The binder covered a surface of a Xanthomonas adhesin made mostly of β-strands, edged by loops and short helical segments. Acidic side chains lay there among tyrosines, arginines and small residues that leave the backbone accessible.

Target sequence: MKIYKKSVVACALFSIAGAGNCGIGENSWFFMPLEKVTYDFTAGEEHMGLETGCDFFAPGNIFFAITYSGTPAAEKRVYVETDDPRNVTYDKAAKTFYVTNPKRMAIGLPYGGTYTIKNRSLATIKGTNCDAGFY

Starting design: SEKDEEIVEELMKALRYVAVRSEDYGVRKMAMRILIEVKKYGLSLKETKKAVRELEKEVKDEKIKEVMERKLAL

Structure prediction before any mutation:
């Protein structure tokens, strides 16, 4: 299955979501078990990243890893926040946020970095009631 | 100005707090919408404070109000 695509910020940040869409959509997130999706925000004349947030209704089965590779300036603006800050662990050496069982999560992935989001669980993760915009 | 940008960033931190911590769905959606609009339209400090104050009118949780007021006072 070909579910990984590099996205240019302007043209492919969001798909109109339907069954089978991978990763972050405009109104919903959809990650198959162990799925890894990469967003490259290091090119393009618009110099914009992604800011998005969703609700999650299947606690106990939600495990994300969000890894970045970019400039130190982009690092200062990366954020991963949840309804309970104890659900986020940051490993600075690995440049990775580990998220477990959020009820609500918002993330900021600024221009200047490449970001990989992995569903670390054996269950499909669906985010709902999402908003998304340039960051 | 550089000072204005710093204050806008602090207001955005308050909005992120609201967006994930409020138990009120409408308040969470409005907070996320303002965050997105600040970047999309390059809102000024004045415009950003106005939007945050409008959101605050919908906030019933006193702890969340306190977080917002602390940043609005900057």
């Amino acid at each position: 299955m070909k579910i990984y695509k590099k996205s240019v910020v302007a043209c492919a940040l969001f798909s109109i979501a339907g069954a089978g869409n991978c990763g972050i959509g405009e109104n919903s997130w959809f990650f198959m078990p162990l799925e890894k999706v990469t967003y490259d925000f290091t090119a393009g004349e618009e110099h914009m990243g992604l800011e998005t947030g969703c609700d999650f209704f299947a606690p106990g089965n939600i495990f994300f890893a969000i890894t970045y590779s970019g400039t130190p300036a982009a690092e200062k603006r990366v954020y991963v926040e949840t309804d309970d800050p104890r659900n986020v662990t940051y490993d600075k050496a690995a440049k990775t946020f580990y998220v477990t069982n959020p009820k609500r999560m918002a993330i900021g992935l600024p221009y200047g970095g490449t970001y990989t989001i992995k569903n670390r669980s054996l269950a499909t993760i669906k985010g709902t009631n999402c908003d998304a915009g340039f960051y | 100005s550089e000072k204005d940008e710093e204050i806008v960033e602090e207001l955005m931190k308050a909005l992120r707090y609201v967006a994930v911590r409020s138990e009120d769905y409408g308040v969470r959606k409005m907070a996320m919408r303002i965050l997105i609009e600040v970047k999309k339209y390059g809102l000024s400090l004045k415009e950003t404070k106005k939007a945050v104050r409008e959101l605050e009118k919908e906030v019933k949780d006193e702890k969340i109000k306190e977080v917002m007021e602390r940043k609005l006072a900057l």

The design was a helical minibinder of 74 residues that met the target mainly through its first two helices. All structures and effects on binding described here came from computational prediction, not laboratory measurement. Each mutant was built from the best design so far and compared with it, and substitutions always refer to the binder.

## Mutant 1: V20Y

V20, in helix 1, nestled among target residues E81, T82, D83, M105 and A106 and hydrogen-bonded through the backbone to R104. Replacing it with tyrosine was predicted to destabilize the complex greatly. No reliable binding arrangement emerged, probably because the ring was too large for so enclosed a site.

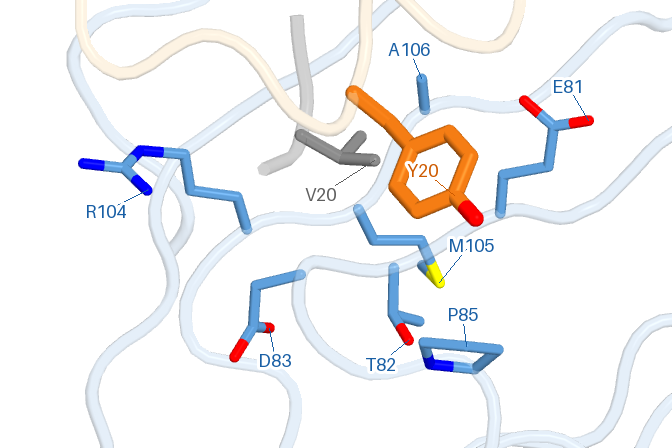
V20Y near E81, D83, R104 and M105, with the old side chain gray, the new one orange and target residues blue. Throughout, dashed lines are the polar contacts of just the one model drawn; only those that persist from model to model count as bonds in the text.

## Mutant 2: R16I and M32N

R16, in helix 1, formed a salt bridge with target E51 and lay against Y79 and E81, while M32, in helix 2, rested on target T52 and D131. With R16I and M32N together, the design ranked far worse and could not be placed with confidence. Lost charge, lost nonpolar packing or both may have been responsible.

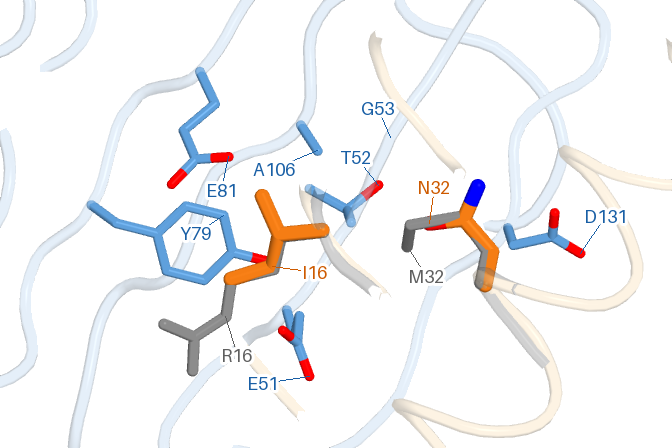
R16I and M32N laid onto the earlier pose, near target E51, T52, Y79 and D131.

## Mutant 3: R16M and K39R

R16M removed the same bridging arginine, and K39R altered a helix 2 lysine that leaned on target Y135, close to the like charge of R77. Binding was predicted to diminish sharply, leaving the pose uncertain. Methionine is long but lacks arginine's charged, hydrogen-bonding tip, although K39R may also have contributed.

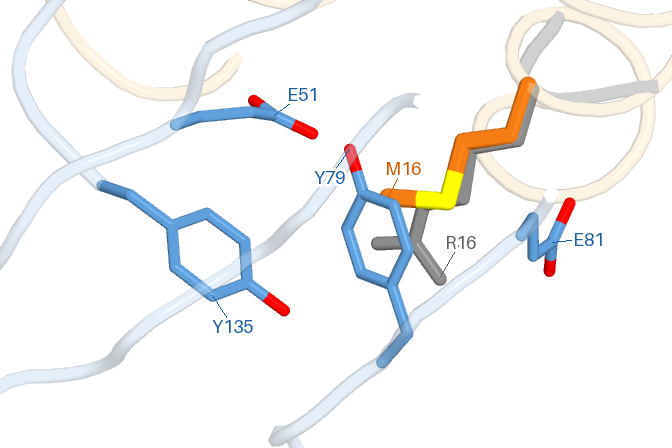
R16M laid onto the earlier pose, beside target E51, Y79, E81 and Y135.

## Mutant 4: E23K and K29I

E23K reversed the charge of a loop residue paired with target R104. K29I replaced a helix 2 lysine that formed a salt bridge with target D131 and a hydrogen bond to the C130 backbone. This mutant ranked much worse and had no dependable pose. Either change could have hurt, since each removed a complementary charge.

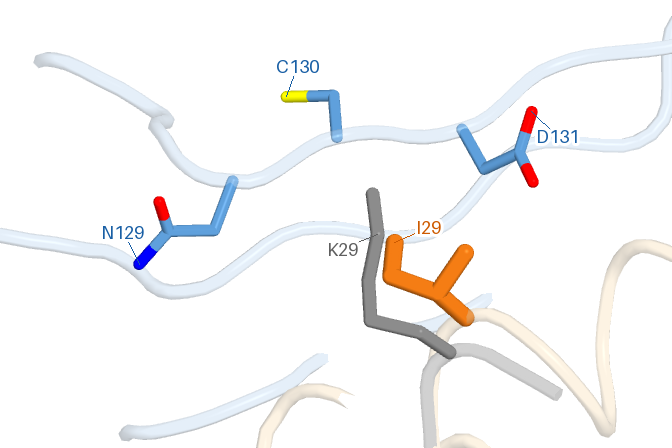
K29I beside target N129, C130 and D131.

## Mutant 5: E23M

Here E23, the partner of target R104, alone became methionine. The design ranked worse, though by less than the preceding mutants, and its placement was uncertain. A neutral side chain cannot form the salt bridge, which suggested that the acid was useful.

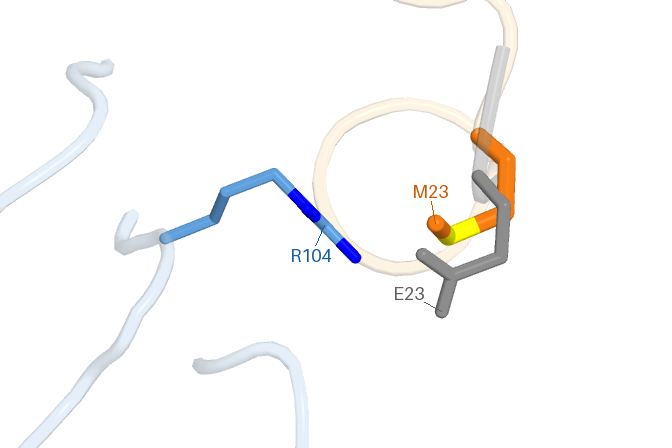
E23M next to target R104.

## Mutant 6: Y17R

Y17, in helix 1, only grazed target E81 and was changed to arginine. The substitution was predicted to boost binding and was carried forward. R17 likewise just brushed E81, but the binder's V20 gained contact with target R104. Positive charge may have suited this acidic neighbourhood, although no new salt bridge accounted for the gain.

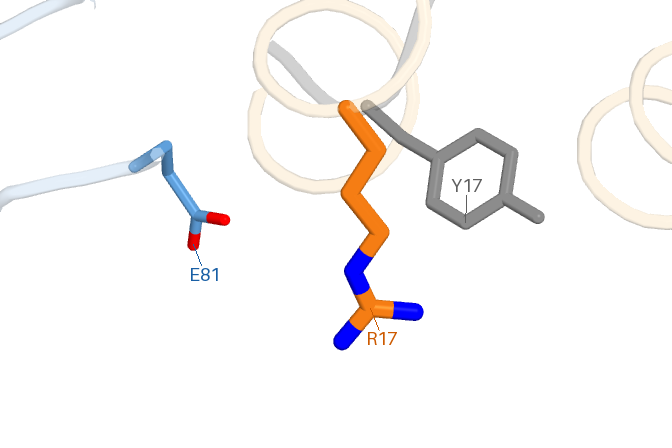
Y17R next to target E81.

## Mutant 7: V20I

V20, now resting against target R104 as well as its earlier neighbours, was enlarged by one carbon to isoleucine. The mutant ranked far below the best design so far, with no trustworthy pose. Isoleucine retains valine's branching and nonpolar character, so a lack of room was the likeliest cause.

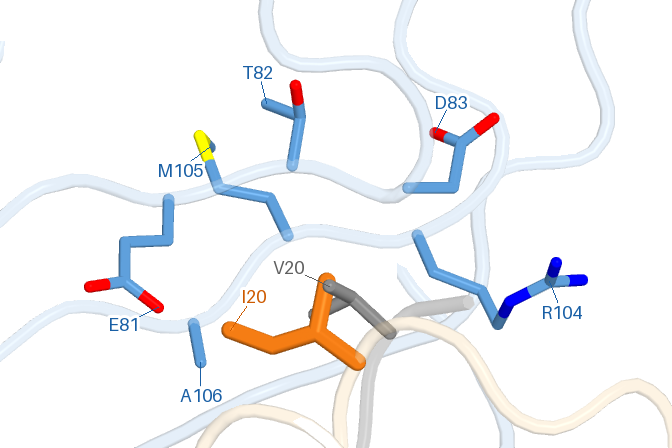
V20I among target E81, T82, D83, R104, M105 and A106.

## Mutant 8: Y25W and R28F

In helix 2, Y25 touched target N129, while R28 formed a salt bridge with target D55 and lay against R104 despite their like charges. Introducing Y25W and R28F was predicted to destabilize the complex severely, and no clear arrangement was found. Added bulk or the loss of the D55 pairing could explain this, but the two substitutions were not separated.

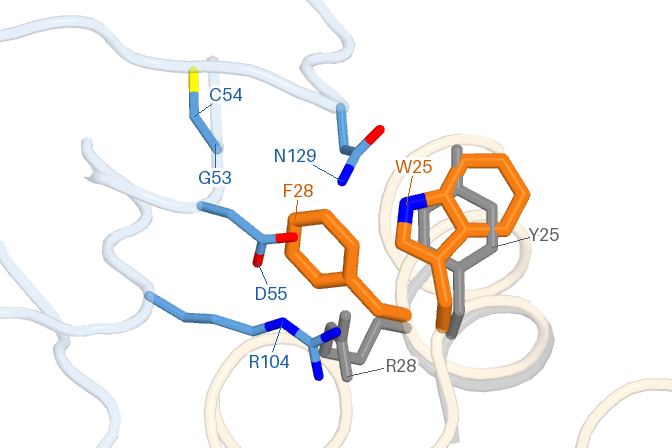
R28F and Y25W near target D55, R104 and N129.

## Mutant 9: R16S

R16, still bridging to target E51 and lying against Y79, was shortened to serine. A large drop in binding was predicted, and the binder's position became uncertain. This single substitution showed that the arginine mattered in itself, presumably for its reach and polar tip.

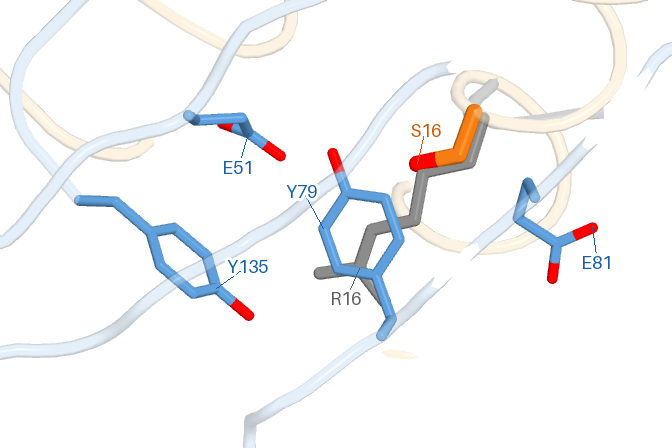
R16S laid onto the earlier pose, near target E51, Y79, E81 and Y135.

## Mutant 10: K29M and L35Y

K29M removed the amine that engaged target C130 and D131, and L35Y enlarged a helix 2 residue in only marginal contact with target E51. The pair ranked far worse and yielded no convincing pose. Methionine cannot make lysine's polar bonds, but the tyrosine could equally have been at fault.

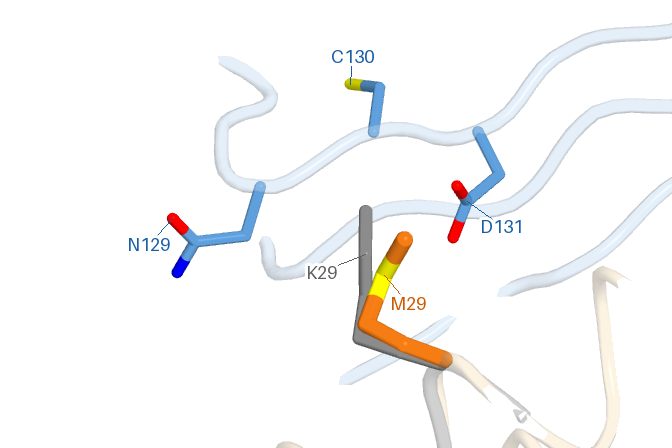
K29M laid onto the earlier pose, beside target N129, C130 and D131.

## Mutant 11: S22Q and I36M

S22Q lengthened a loop residue that skimmed target R104, while I36M replaced a helix 2 residue seated on target A132 and G133. Together they were predicted to diminish binding greatly, and the complex was poorly defined. Compact isoleucine may fit that flat patch better than flexible methionine, though neither change was tested alone.

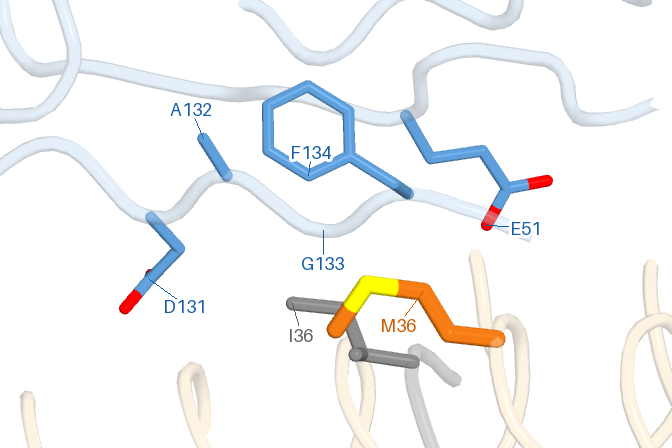
I36M near target D131, A132, G133 and F134.

## Mutant 12: M12R and Y25N

M12, in helix 1, had no consistent contact with the target, and Y25 lay against target N129. With M12R and Y25N, the design ranked far better, and both were retained. R12 formed a salt bridge with E51, which R16 gave up, and N25 hydrogen-bonded to N129. The binder's K29 also gained a hydrogen bond to N129, and its M32 reached E51. Better-matched polar partners at both sites probably helped, although the credit could not be divided.

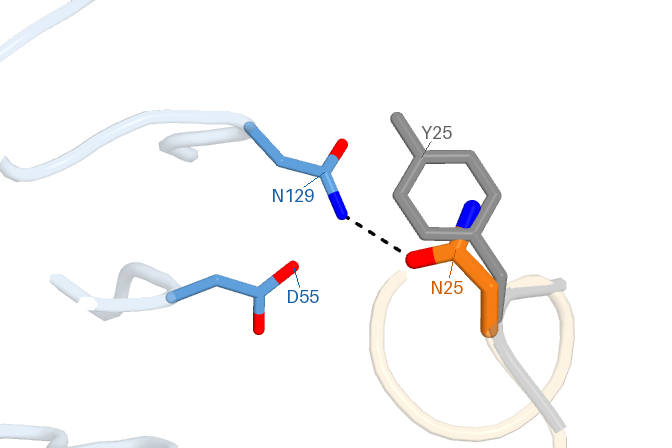
Y25N near target D55 and N129.

## Mutant 13: V20L and K39L

V20L altered the valine enclosed by target E81–D83 and R104–A106, and K39L removed the charge beside target R77 and Y135. Strong destabilization of the complex was predicted, with no settled pose. Leucine probably crowded the valine site as isoleucine had, obscuring any effect of K39L.

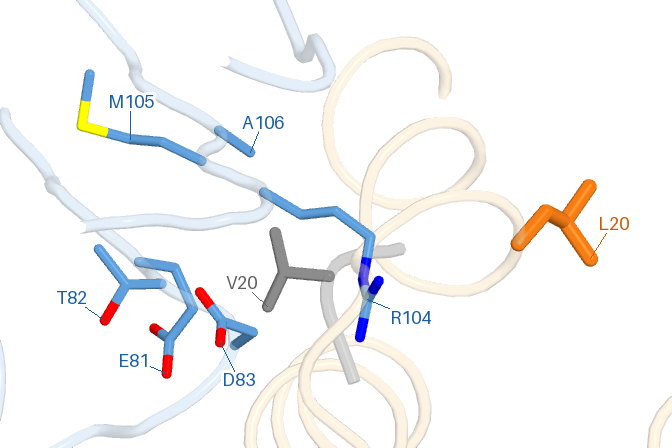
V20L laid onto the earlier pose, among target E81, D83, R104 and M105.

## Mutant 14: L35Y

L35, lightly touching target E51 and Y79, was changed to tyrosine on its own. The result ranked much worse and could not be positioned reliably. Even this marginal contact apparently left little space for a ring, so L35Y might have sufficed to explain mutant 10.

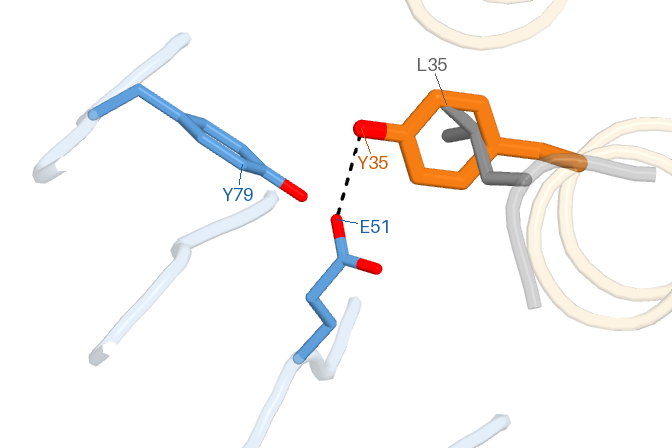
L35Y beside target E51 and Y79.

## Mutant 15: R16S

R16S was tested again now that R12 paired with target E51, while R16 lay against target Y79 and hydrogen-bonded to Y135. Binding was predicted to diminish steeply. S16 still touched Y79 but made no bond to Y135. The arginine's value thus seemed to extend beyond the E51 salt bridge to its length and hydrogen bonding.

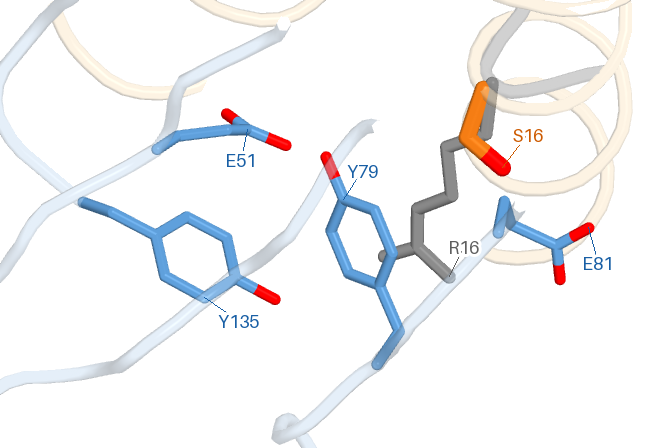
R16S near target E51, Y79, E81 and Y135.

## Mutant 16: G42N and E58K

Neither G42, in a loop, nor E58, in helix 3, made lasting contact with the target. The combination of G42N and E58K was predicted to stabilize the complex and was kept. Both new residues also stayed off the interface, while the binder's K29 gained contact with target N129 and hydrogen bonds to the N129 and C130 backbones. Any influence was presumably indirect, as the contacts did not reveal its cause.

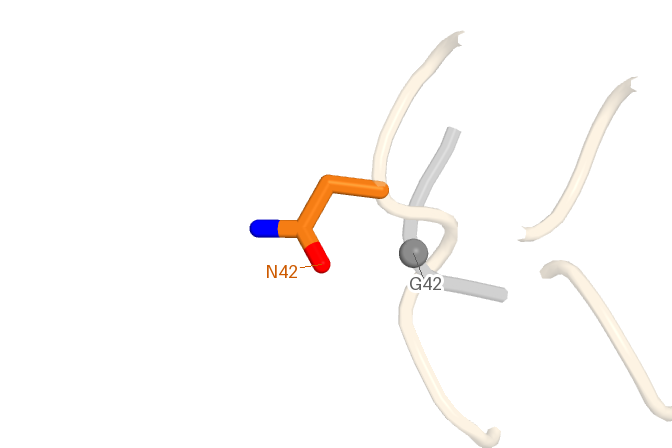
G42N, with no target residue close enough to be drawn.

## What the target favored

The best design overall carried M12R, Y17R, Y25N, G42N and E58K. It ranked far better than the starting design, and its interface was predicted with confidence.

Its sequence was: SEKDEEIVEELRKALRRVAVRSEDNGVRKMAMRILIEVKKYNLSLKETKKAVRELEKKVKDEKIKEVMERKLAL

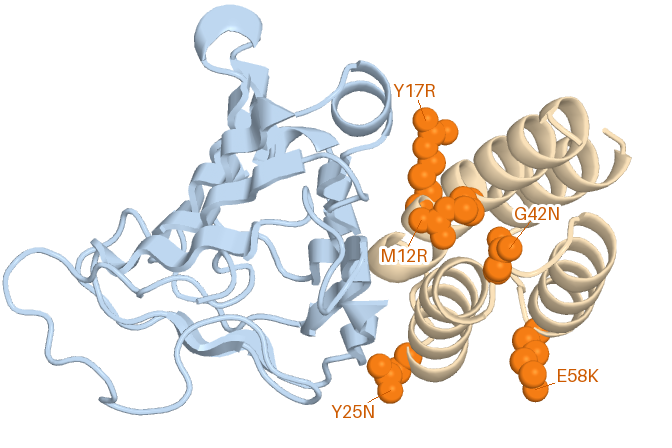
The whole final complex, with the target pale blue, the binder pale orange and side chains differing from the start as orange spheres.

The predictions favored a small nonpolar anchor surrounded by polar, mostly basic side chains. On helix 1, this meant valine at position 20, between target E81–D83 and R104–A106, and arginine at position 16, against target Y79 and E81. The binder's R12 and R21 added salt bridges to target E51 and E81, respectively.

On helix 2, the favored design presented N25 to target N129, and K29 to N129, C130 and D131, with R33 also pairing with D131. Nonpolar M32 and I36 covered target E51–G53 and D131–G133, and K39 and K40 rested on target Y135. Support for these individual choices was weaker, because they were changed only in pairs or not at all.

The predictions argued against enlarging V20, even by one carbon, shortening R16 or placing tyrosine at position 35. Neutralizing E23 was also disfavored, although its salt bridge with target R104 was not evident in the final model. Overall, they favored keeping the closely fitted nonpolar residues at their existing size and offering the target's acids and amide complementary partners around them.